Mutational analysis of a nanobody designed against a bacterial corrinoid adenosyltransferase

Target, corrinoid adenosyltransferase: MKIYTQTGDRGKTSLLSGERVPKTHVRINAYGDVDELNAVIGALIAAMVPDSDAVAPLKQIQSDLFQVGAWLAATPGSEPRGRLMPVTQAHSARLEALIDKMQAELPDLTAFILPGGCLPAAWAHVARTVCRRAERSVIDLAEDAGEQTGETQALGPAIAFMNRLSDYFFVLARWLNHKAGVADAIWRG

Starting nanobody, numbered sequentially along the chain: QVQLQESGGGLVQPGGSLRLSCAASGSTISDYRMGWYRQAPGKQRELVAAISPYGGTNYADSVKGRFTISRDNAKNTVYLQMNSLKPEDTAVYYCTALNYRLLGMYWGQGTQVTVSS

A model of the two together, with the target as the first chain:
């Protein structure tokens, strides 16, 4: 398979289902933002100590995001989409359990904090904000596709997952600082 | 901005019960982790109970089995049912709201609970 083609040079690209669309297409934007988030999670993992309890959950999240990305890259009713496993409420529930477990280990938060801290916590905050942008891109796709395609309903679980995932990164950033003995910086607004 | 107002505190005999309420305004609490903290005179503030937006609850060991946190998102209110009260439960009780997206926590003004004969 050729790695390089010149068809991308003219501002178009291919969906997983084979359609040629503009690179600025809402579906491509959503896929691209999810892909970027997944790359940021890779950087986050690389900054962590290898035996951290958070590494395995993050790798599972990367796998789940690859699944979301593949789903986004295929149009409704297409053969490739029919072969993909959708993200479900169970994926969000797993995140909720992880959030609640970490939150139970954290000291009291008595003020607003600034994003930062140790290197892995700083990356978790980057992942949080990139995740929020990716979620908006998926929402834009769902709204742009309209109800006749079924995309609004089909993408609901992915949107819920992305929303929960941003909560996870906030709590993870605090948890990473806590494990490193680094205090969250207090905002004195 | 979320504003939190506690009510339901007061004087109660050991073994008695109280129900604290926390009414929120300025924003809906459905996406917030809600909690109750307490501070006894001369002591550090401690978490009593928390309830996540996802339904999970967490309790301090000292209150497990006696206290129950609940939320009513339609009324924008969080409750703390306190049963089998002990003199050691005497404290100012604060309602809290944590928004993961705003990186911070809001606090109520507190309500006094006094358990004595």
């Amino acid at each position: 398979m050729k790695i390089y083609t010149q068809t991308g040079d003219r501002g178009k690209t291919s969906l997983l289902s084979g359609e040629r669309v503009p690179k600025t297409h809402v579906r491509i934007n959503a896929y691209g933002d999810v892909d970027e988030l997944n790359a940021v999670i890779g950087a986050l993992i690389a900054a962590m100590v290898p035996d951290s309890d958070a590494v395995a959950p993050l790798k599972q999240i990367q796998s789940d995001l690859f699944q979301v990305g593949a789903w986004l890259a295929a149009t409704p009713g297409s053969e490739p989409r029919g072969r993909l496993m959708p993200v479900t409420q169970a994926h969000s529930a797993r995140l909720e359990a992880l959030i609640d477990k970490m939150q139970a280990e954290l000291p009291d938060l008595t003020a607003f904090i600034l994003p930062g801290g140790c290197l892995p916590a700083a990356w978790a905050h980057v992942a949080r904000t990139v995740c929020r942008r990716a979620e908006r891109s998926v929402i834009d796709l769902a709204e742009d596709a309209g109800e006749q395609t079924g995309e609004t309903q089909a993408l609901g679980p992915a949107i819920a997952f992305m929303n929960r995932l941003s909560d996870y990164f906030f709590v993870l950033a605090r948890w990473l600082n806590h494990k490193a003995g680094v205090a969250d910086a207090i905002w004195r607004g | 901005q979320v504003q939190l107002q506690e009510s339901g505190g007061g004087l109660v005999q050991p073994g008695g019960s109280l129900r604290l309420s926390c009414a929120a305004s300025g924003s809906t609490i459905s996406d917030y982790r809600m909690g109750w903290y307490r501070q006894a005179p001369g002591k550090q503030r401690e978490l009593v109970a928390a309830i996540s937006p996802y339904g999970g609850t967490n309790y301090a060991d000292s209150v497990k089995g006696r206290f129950t946190i609940s939320r009513d998102n339609a009324k924008n209110t969080v409750y703390l049912q306190m049963n089998s009260l002990k003199p050691e439960d005497t404290a100012v009780y604060y309602c809290t709201a944590l928004n993961y997206r705003l990186l911070g926590m809001y606090w109520g003004q507190g309500t006094q609970v006094t358990v004595s004969s």

All structures and outcomes described here are computed predictions, and none rests on a binding measurement.

1. The CDR3 mutation Tyr100Arg is predicted to be deleterious relative to the starting design, which serves as the first reference. The tyrosine lies against target Ile99, Asp167, Phe170 and Val171, a largely hydrophobic helical surface, whereas the variant cannot be placed reliably. Arginine could in principle pair with Asp167, but a flexible, charged chain is probably a poor substitute for a ring here.

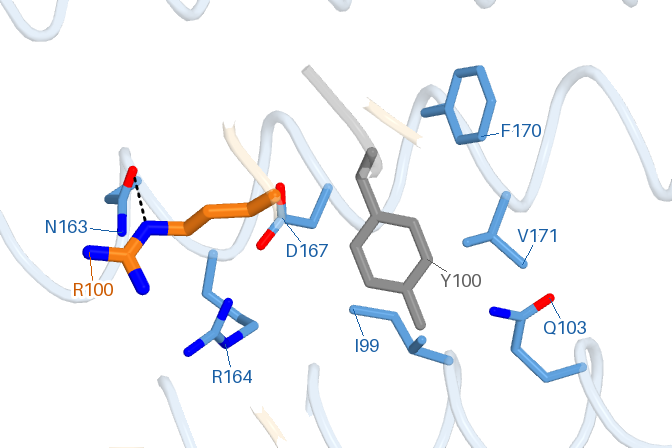
Tyr100Arg, with the old side chain in gray, the new in orange, and target residues including Ile99, Asp167 and Phe170 in blue. Dashes in these pictures mark polar contacts in a single prediction; the discussion ignores those that don't recur across predictions.

2. Combining Tyr100Phe with Tyr106Thr in CDR3 gives a variant that ranks worse than the reference. Phenylalanine keeps the ring at position 100 but lacks the hydroxyl, while threonine removes the ring that rests on target Phe112. No dependable binding mode emerges, and either loss could be responsible.

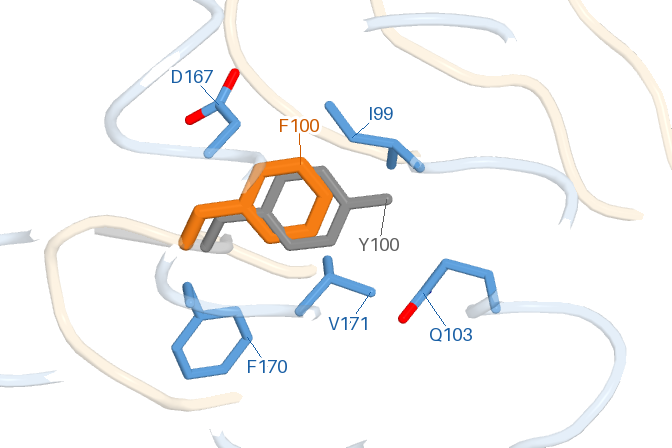
Tyr100Phe beside target Ile99, Asp167, Phe170 and Val171.

3. The variant with Tyr54Val, Gly56Ala and Asn58Ser in CDR2 and Leu103Ile in CDR3 is expected to be a much weaker binder. In the reference, binder Tyr54 covers target Glu96, Ile99 and Arg164 and hydrogen-bonds to Asp167, while positions 56 and 58 only graze the surface. Binder Leu103 contacts target Pro115, Arg128 and Phe170 and forms a main-chain hydrogen bond with Ile113. Valine may be too short to replace the tyrosine, but the variant's placement is uncertain and its mutations cannot be separated.

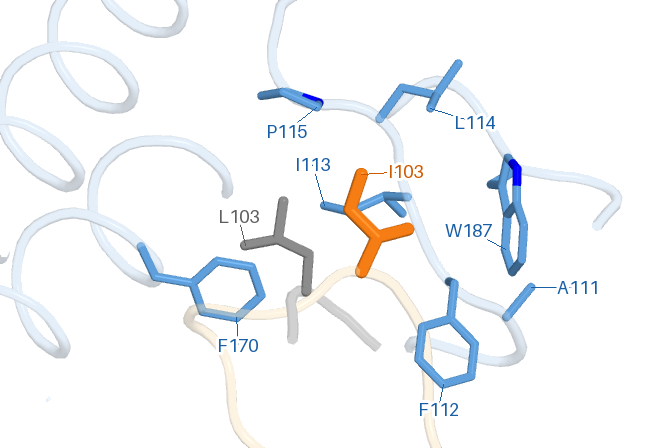
Leu103Ile, superposed on the reference pose, near target Ile113, Pro115 and Phe170.

4. With Leu102Glu and Met105Ser in CDR3, the nanobody is predicted to bind much more tightly. Binder Met105 leans on Leu109 in a target loop, whereas serine hydrogen-bonds to that residue's backbone, as suits a short polar side chain beside accessible peptide groups. Position 102 only brushes target Phe112 before and after, so glutamate may help by replacing an exposed hydrophobic group. Neither mutation is tested alone, and both pass into the new reference.

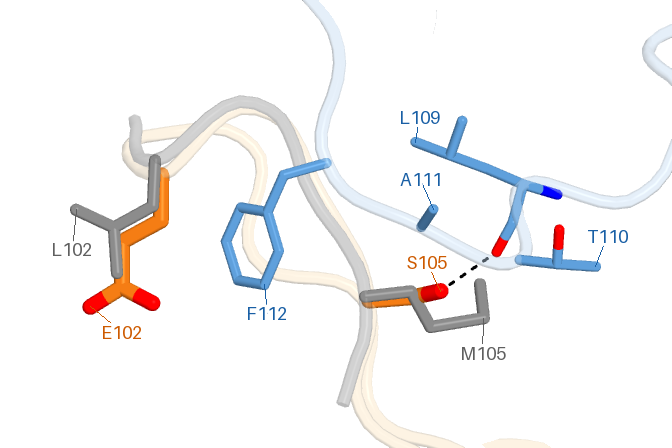
Met105Ser and Leu102Glu along the target segment from Leu109 to Phe112.

5. Glu102Met and Gly104Arg, both in CDR3, are together predicted to be strongly deleterious. Methionine remains marginal to target Phe112 and arginine settles against that ring, but the whole nanobody moves. Binder Arg33 leaves target Gln103 for salt bridges with Glu96 and Asp100, binder Tyr37 no longer rests on target Asp108, and binder Ser52 loses its hydrogen bond to target Asp100. The new ion pairs apparently do not compensate for the original arrangement.

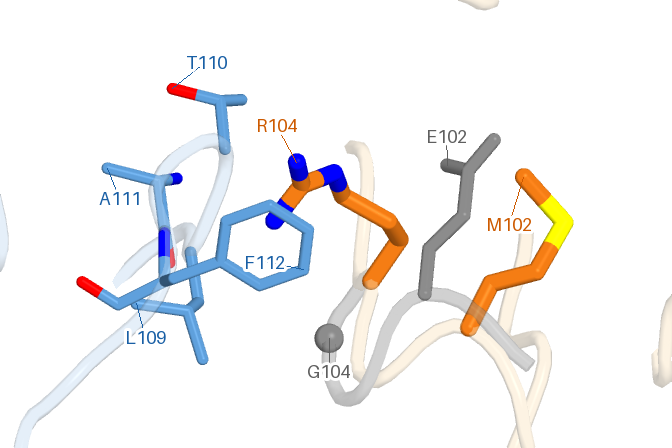
Gly104Arg and Glu102Met near target Leu109 and Phe112, with the reference superposed on the variant's pose.

6. A variant carrying Asp31Ser in CDR1, Thr57Ile in CDR2, and Leu103Gln and Gly104His in CDR3 ranks better. Positions 31 and 57 make no persistent target contact in either form. Binder Gln103 gives up the main-chain bond to target Ile113 but stays against Phe170 and hydrogen-bonds to Arg128, which a leucine side chain cannot do. Histidine lies on target Phe112, which glycine scarcely reached, while binder Tyr106 loses contact with it. The CDR3 changes plausibly explain the gain, although none is isolated. All four mutations enter the reference.

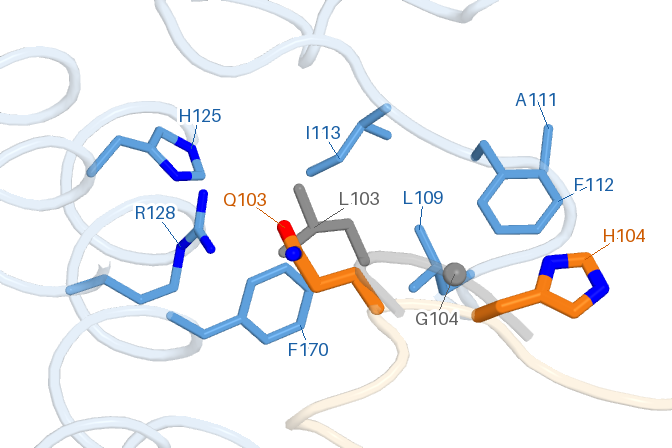
Leu103Gln and Gly104His with target Phe112, Arg128 and Phe170.

7. The single CDR3 mutation Arg101Leu is predicted to make the nanobody bind far more weakly. Arg101 forms a salt bridge with target Glu135 and hydrogen bonds with Ser166 and the backbone of Asn163, and it lies against target Arg132 despite their like charges. Leucine can supply none of the polar interactions, and the variant has no well-defined pose. This network therefore seems to outweigh any repulsion from Arg132.

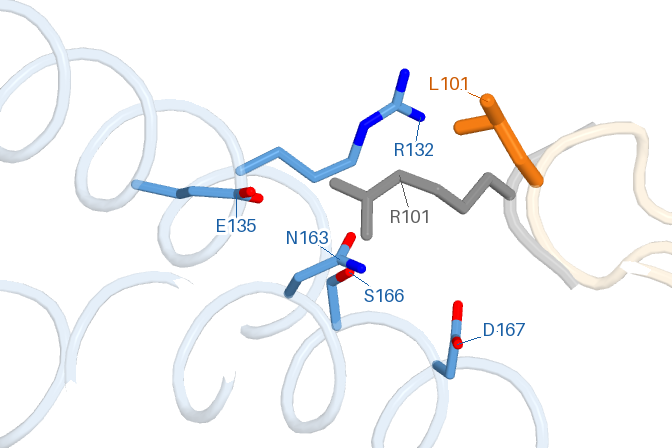
Arg101Leu among target Arg132, Glu135, Asn163 and Ser166.

8. Pairing Arg101Ser with Ser105Asp yields a variant that ranks far worse. The aspartate is well connected, contacting target Leu109 and bonding to its backbone, with a further hydrogen bond to target Gln103 and a salt bridge to Arg174. Binder Ser101, however, has no lasting contact, and the nanobody shifts with the same changes at Arg33, Tyr37 and Ser52 as in variant 5. Given variant 7, losing the arginine is the likelier cause.

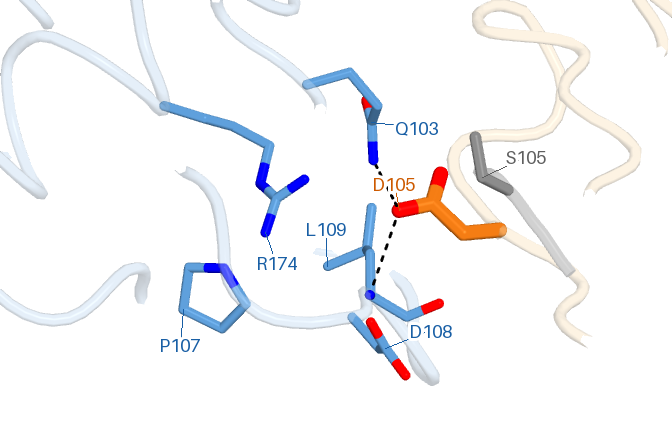
Ser105Asp near target Gln103, Leu109 and Arg174, with the reference superposed on the variant's pose.

9. Ser52Phe in CDR2 is predicted to be highly deleterious. The serine hydrogen-bonds to Asp100 on a target helix, and with phenylalanine no credible complex is obtained. The ring cannot reproduce that bond and is probably too bulky for so close an approach.

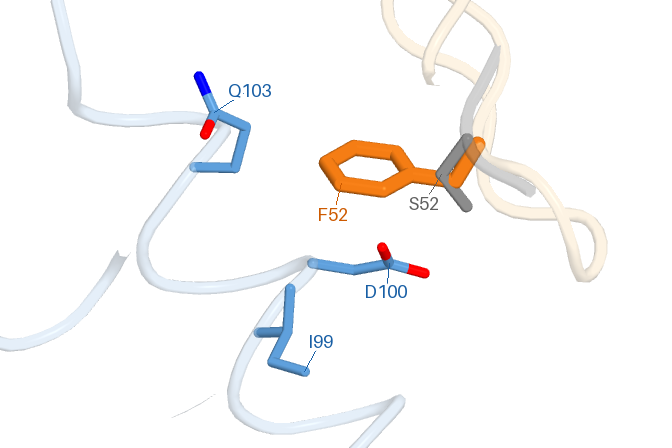
Ser52Phe, superposed on the reference pose, facing target Ile99, Asp100 and Gln103.

10. Tyr100Arg, Glu102Leu, Gln103Ser and His104Gly together produce what is expected to be a far weaker binder. They remove the tyrosine from the hydrophobic patch, the glutamine that reaches target Arg128 and Phe170, and the histidine on target Phe112, and they restore the peripheral leucine. The variant cannot be positioned with confidence. Tyr100Arg is unfavorable alone in variant 1, and the other CDR3 changes may add to its cost.

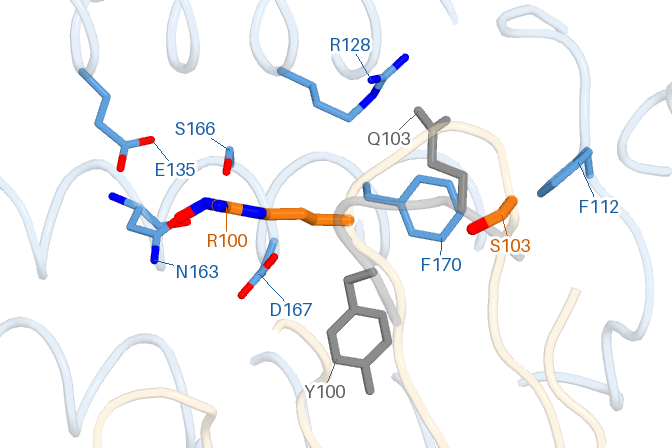
Tyr100Arg and Gln103Ser with target Arg128, Asp167 and Phe170.

11. The combination of Tyr54Gly, Asn58Arg, Arg101Gln and His104Arg ranks much worse. Glycine removes the CDR2 ring from target Glu96, Ile99 and Arg164, and glutamine lacks the charge for a salt bridge with target Glu135. The new arginines replace residues that skim target Ala104 and rest on Phe112, respectively. Their own contacts are unknown because the pose is unreliable, but variant 7 suggests that losing Arg101 could suffice.

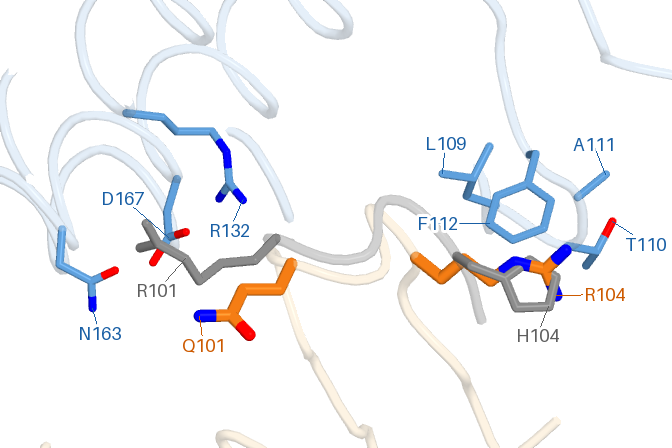
Arg101Gln and His104Arg near target Phe112, Arg132 and Asn163.

12. With Arg33Ser, Tyr54Arg, Leu98Gly and Ser105Thr, spread over all three CDRs, the nanobody is predicted to bind much more weakly. In the reference, binder Arg33 lies on target Gln103, Leu98 lightly touches target Gln103 and Leu109, and Ser105 bonds to the Leu109 backbone. Arginine at position 54 would bring positive charge near target Arg164, and glycine may loosen CDR3. Without a trustworthy pose, both explanations remain tentative.

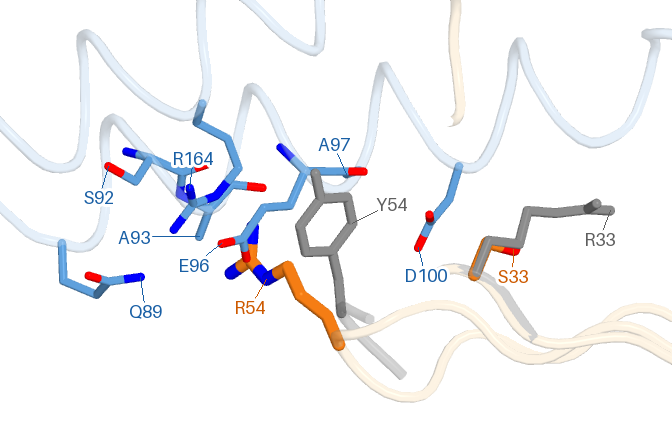
Tyr54Arg and Arg33Ser, superposed on the reference pose, near target Glu96, Asp100 and Arg164.

13. Arg33Trp, Tyr54Asn, Asn58Phe and Ser105Glu are jointly predicted to be strongly deleterious. They introduce bulky rings opposite target Gln103 and Ala104, remove the ring beside target Ile99, and lengthen the side chain next to the Leu109 backbone. Crowding and lost packing are both plausible, but the variant finds no convincing position from which to judge them.

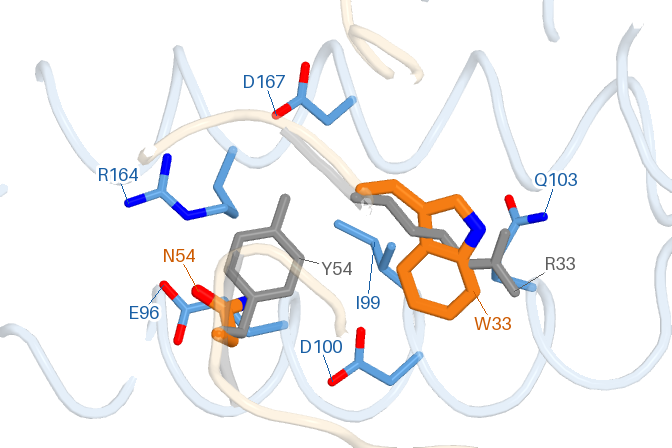
Tyr54Asn and Arg33Trp, superposed on the reference pose, with target Ile99, Gln103 and Arg164.

14. Thr28Ser in CDR1 with His104Thr in CDR3 is predicted to be neutral. Position 28 has no stable target contact with either residue. Threonine at 104 keeps the contact with target Phe112 and adds a hydrogen bond to its backbone, suggesting that a ring is not required here. Neither mutation is carried forward.

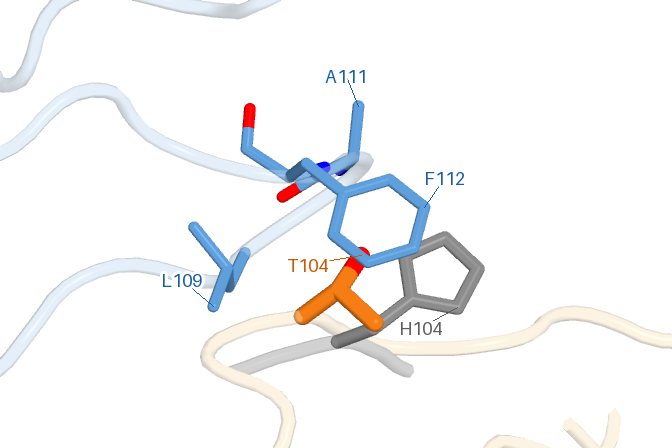
His104Thr beside target Leu109, Ala111 and Phe112.

15. The CDR3 variant Asn99Ser ranks better and becomes the reference. Neither side chain engages the target consistently, and the only change noted elsewhere is the loss of the hydrogen bond between binder Tyr54 and target Asp167. The contacts do not explain the gain, though an effect on loop conformation is conceivable.

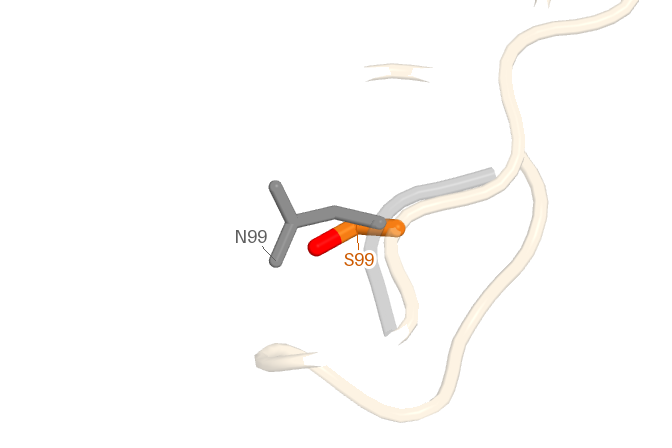
Asn99Ser, with no target residue near enough to be drawn.

16. Carrying Tyr54Leu and Gly56Thr in CDR2, the nanobody is expected to be a weaker binder. Leucine keeps none of the tyrosine's steady contacts with target Glu96, Ile99 and Arg164, while position 56 trades a glancing contact with target Asp100 for similarly faint ones with Ala93 and Glu96. The nanobody shifts as in variants 5 and 8. The ring may help hold the original orientation, although Gly56Thr could also contribute, and the reference is retained.

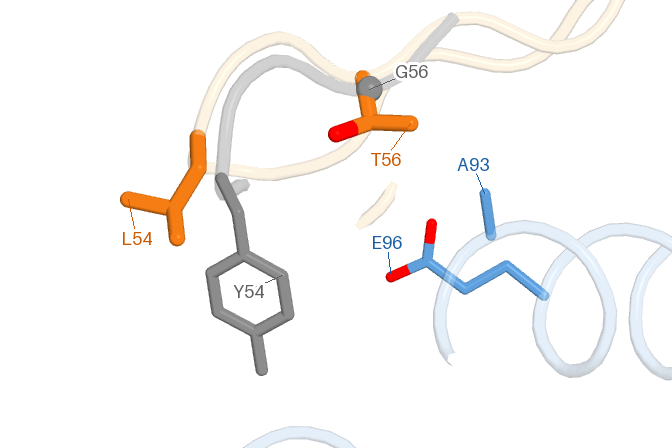
Tyr54Leu and Gly56Thr near target Ala93 and Glu96, with the reference superposed on the variant's pose.

The best design overall is variant 15, which carries Asp31Ser, Thr57Ile, Asn99Ser, Leu102Glu, Leu103Gln, Gly104His and Met105Ser. It ranks far better than the starting nanobody, and its interface is predicted with confidence.

Final sequence: QVQLQESGGGLVQPGGSLRLSCAASGSTISSYRMGWYRQAPGKQRELVAAISPYGGINYADSVKGRFTISRDNAKNTVYLQMNSLKPEDTAVYYCTALSYREQHSYWGQGTQVTVSS

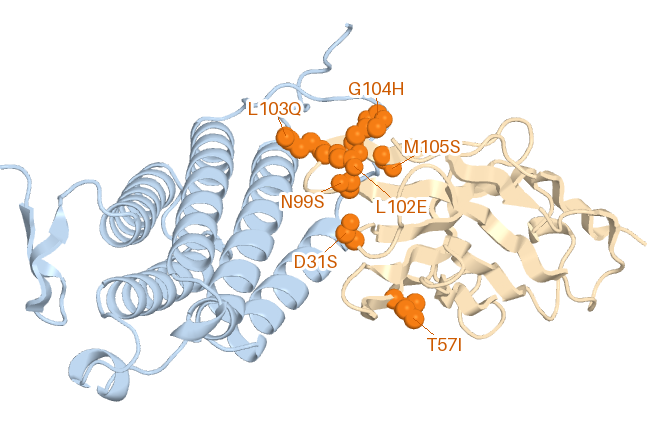
The final complex, with the target in pale blue, the nanobody in pale orange and side chains that differ from the start as orange spheres.

Against the target's helices, the predictions favor a binder that combines aromatic packing with specific polar contacts. Single mutations give the clearest support for Tyr100 on the patch around target Ile99, Phe170 and Val171, for a positively charged Arg101 reaching target Glu135 and Ser166, and for a small, hydrogen-bonding Ser52 at target Asp100. Binder Tyr54 also appears worth keeping, though it is only ever replaced alongside other residues.

Further along CDR3, the favored combination is glutamate at the peripheral position 102, glutamine at 103 beside target Arg128 and Phe170, histidine or threonine at 104 on target Phe112, and serine at 105. In the final model that serine packs against target Leu109, while framework Trp107 bonds to the Leu109 backbone and, with Tyr37, covers target Asp108. Binder Arg33 and Leu98 rest on target Gln103, and serine is preferred at 99 without direct contact. The predictions disfavor arginine at 100, loss of the arginine at 101, a bulky ring at 52, and combinations that pull binder Arg33 toward target Glu96 and Asp100, even though new salt bridges form there.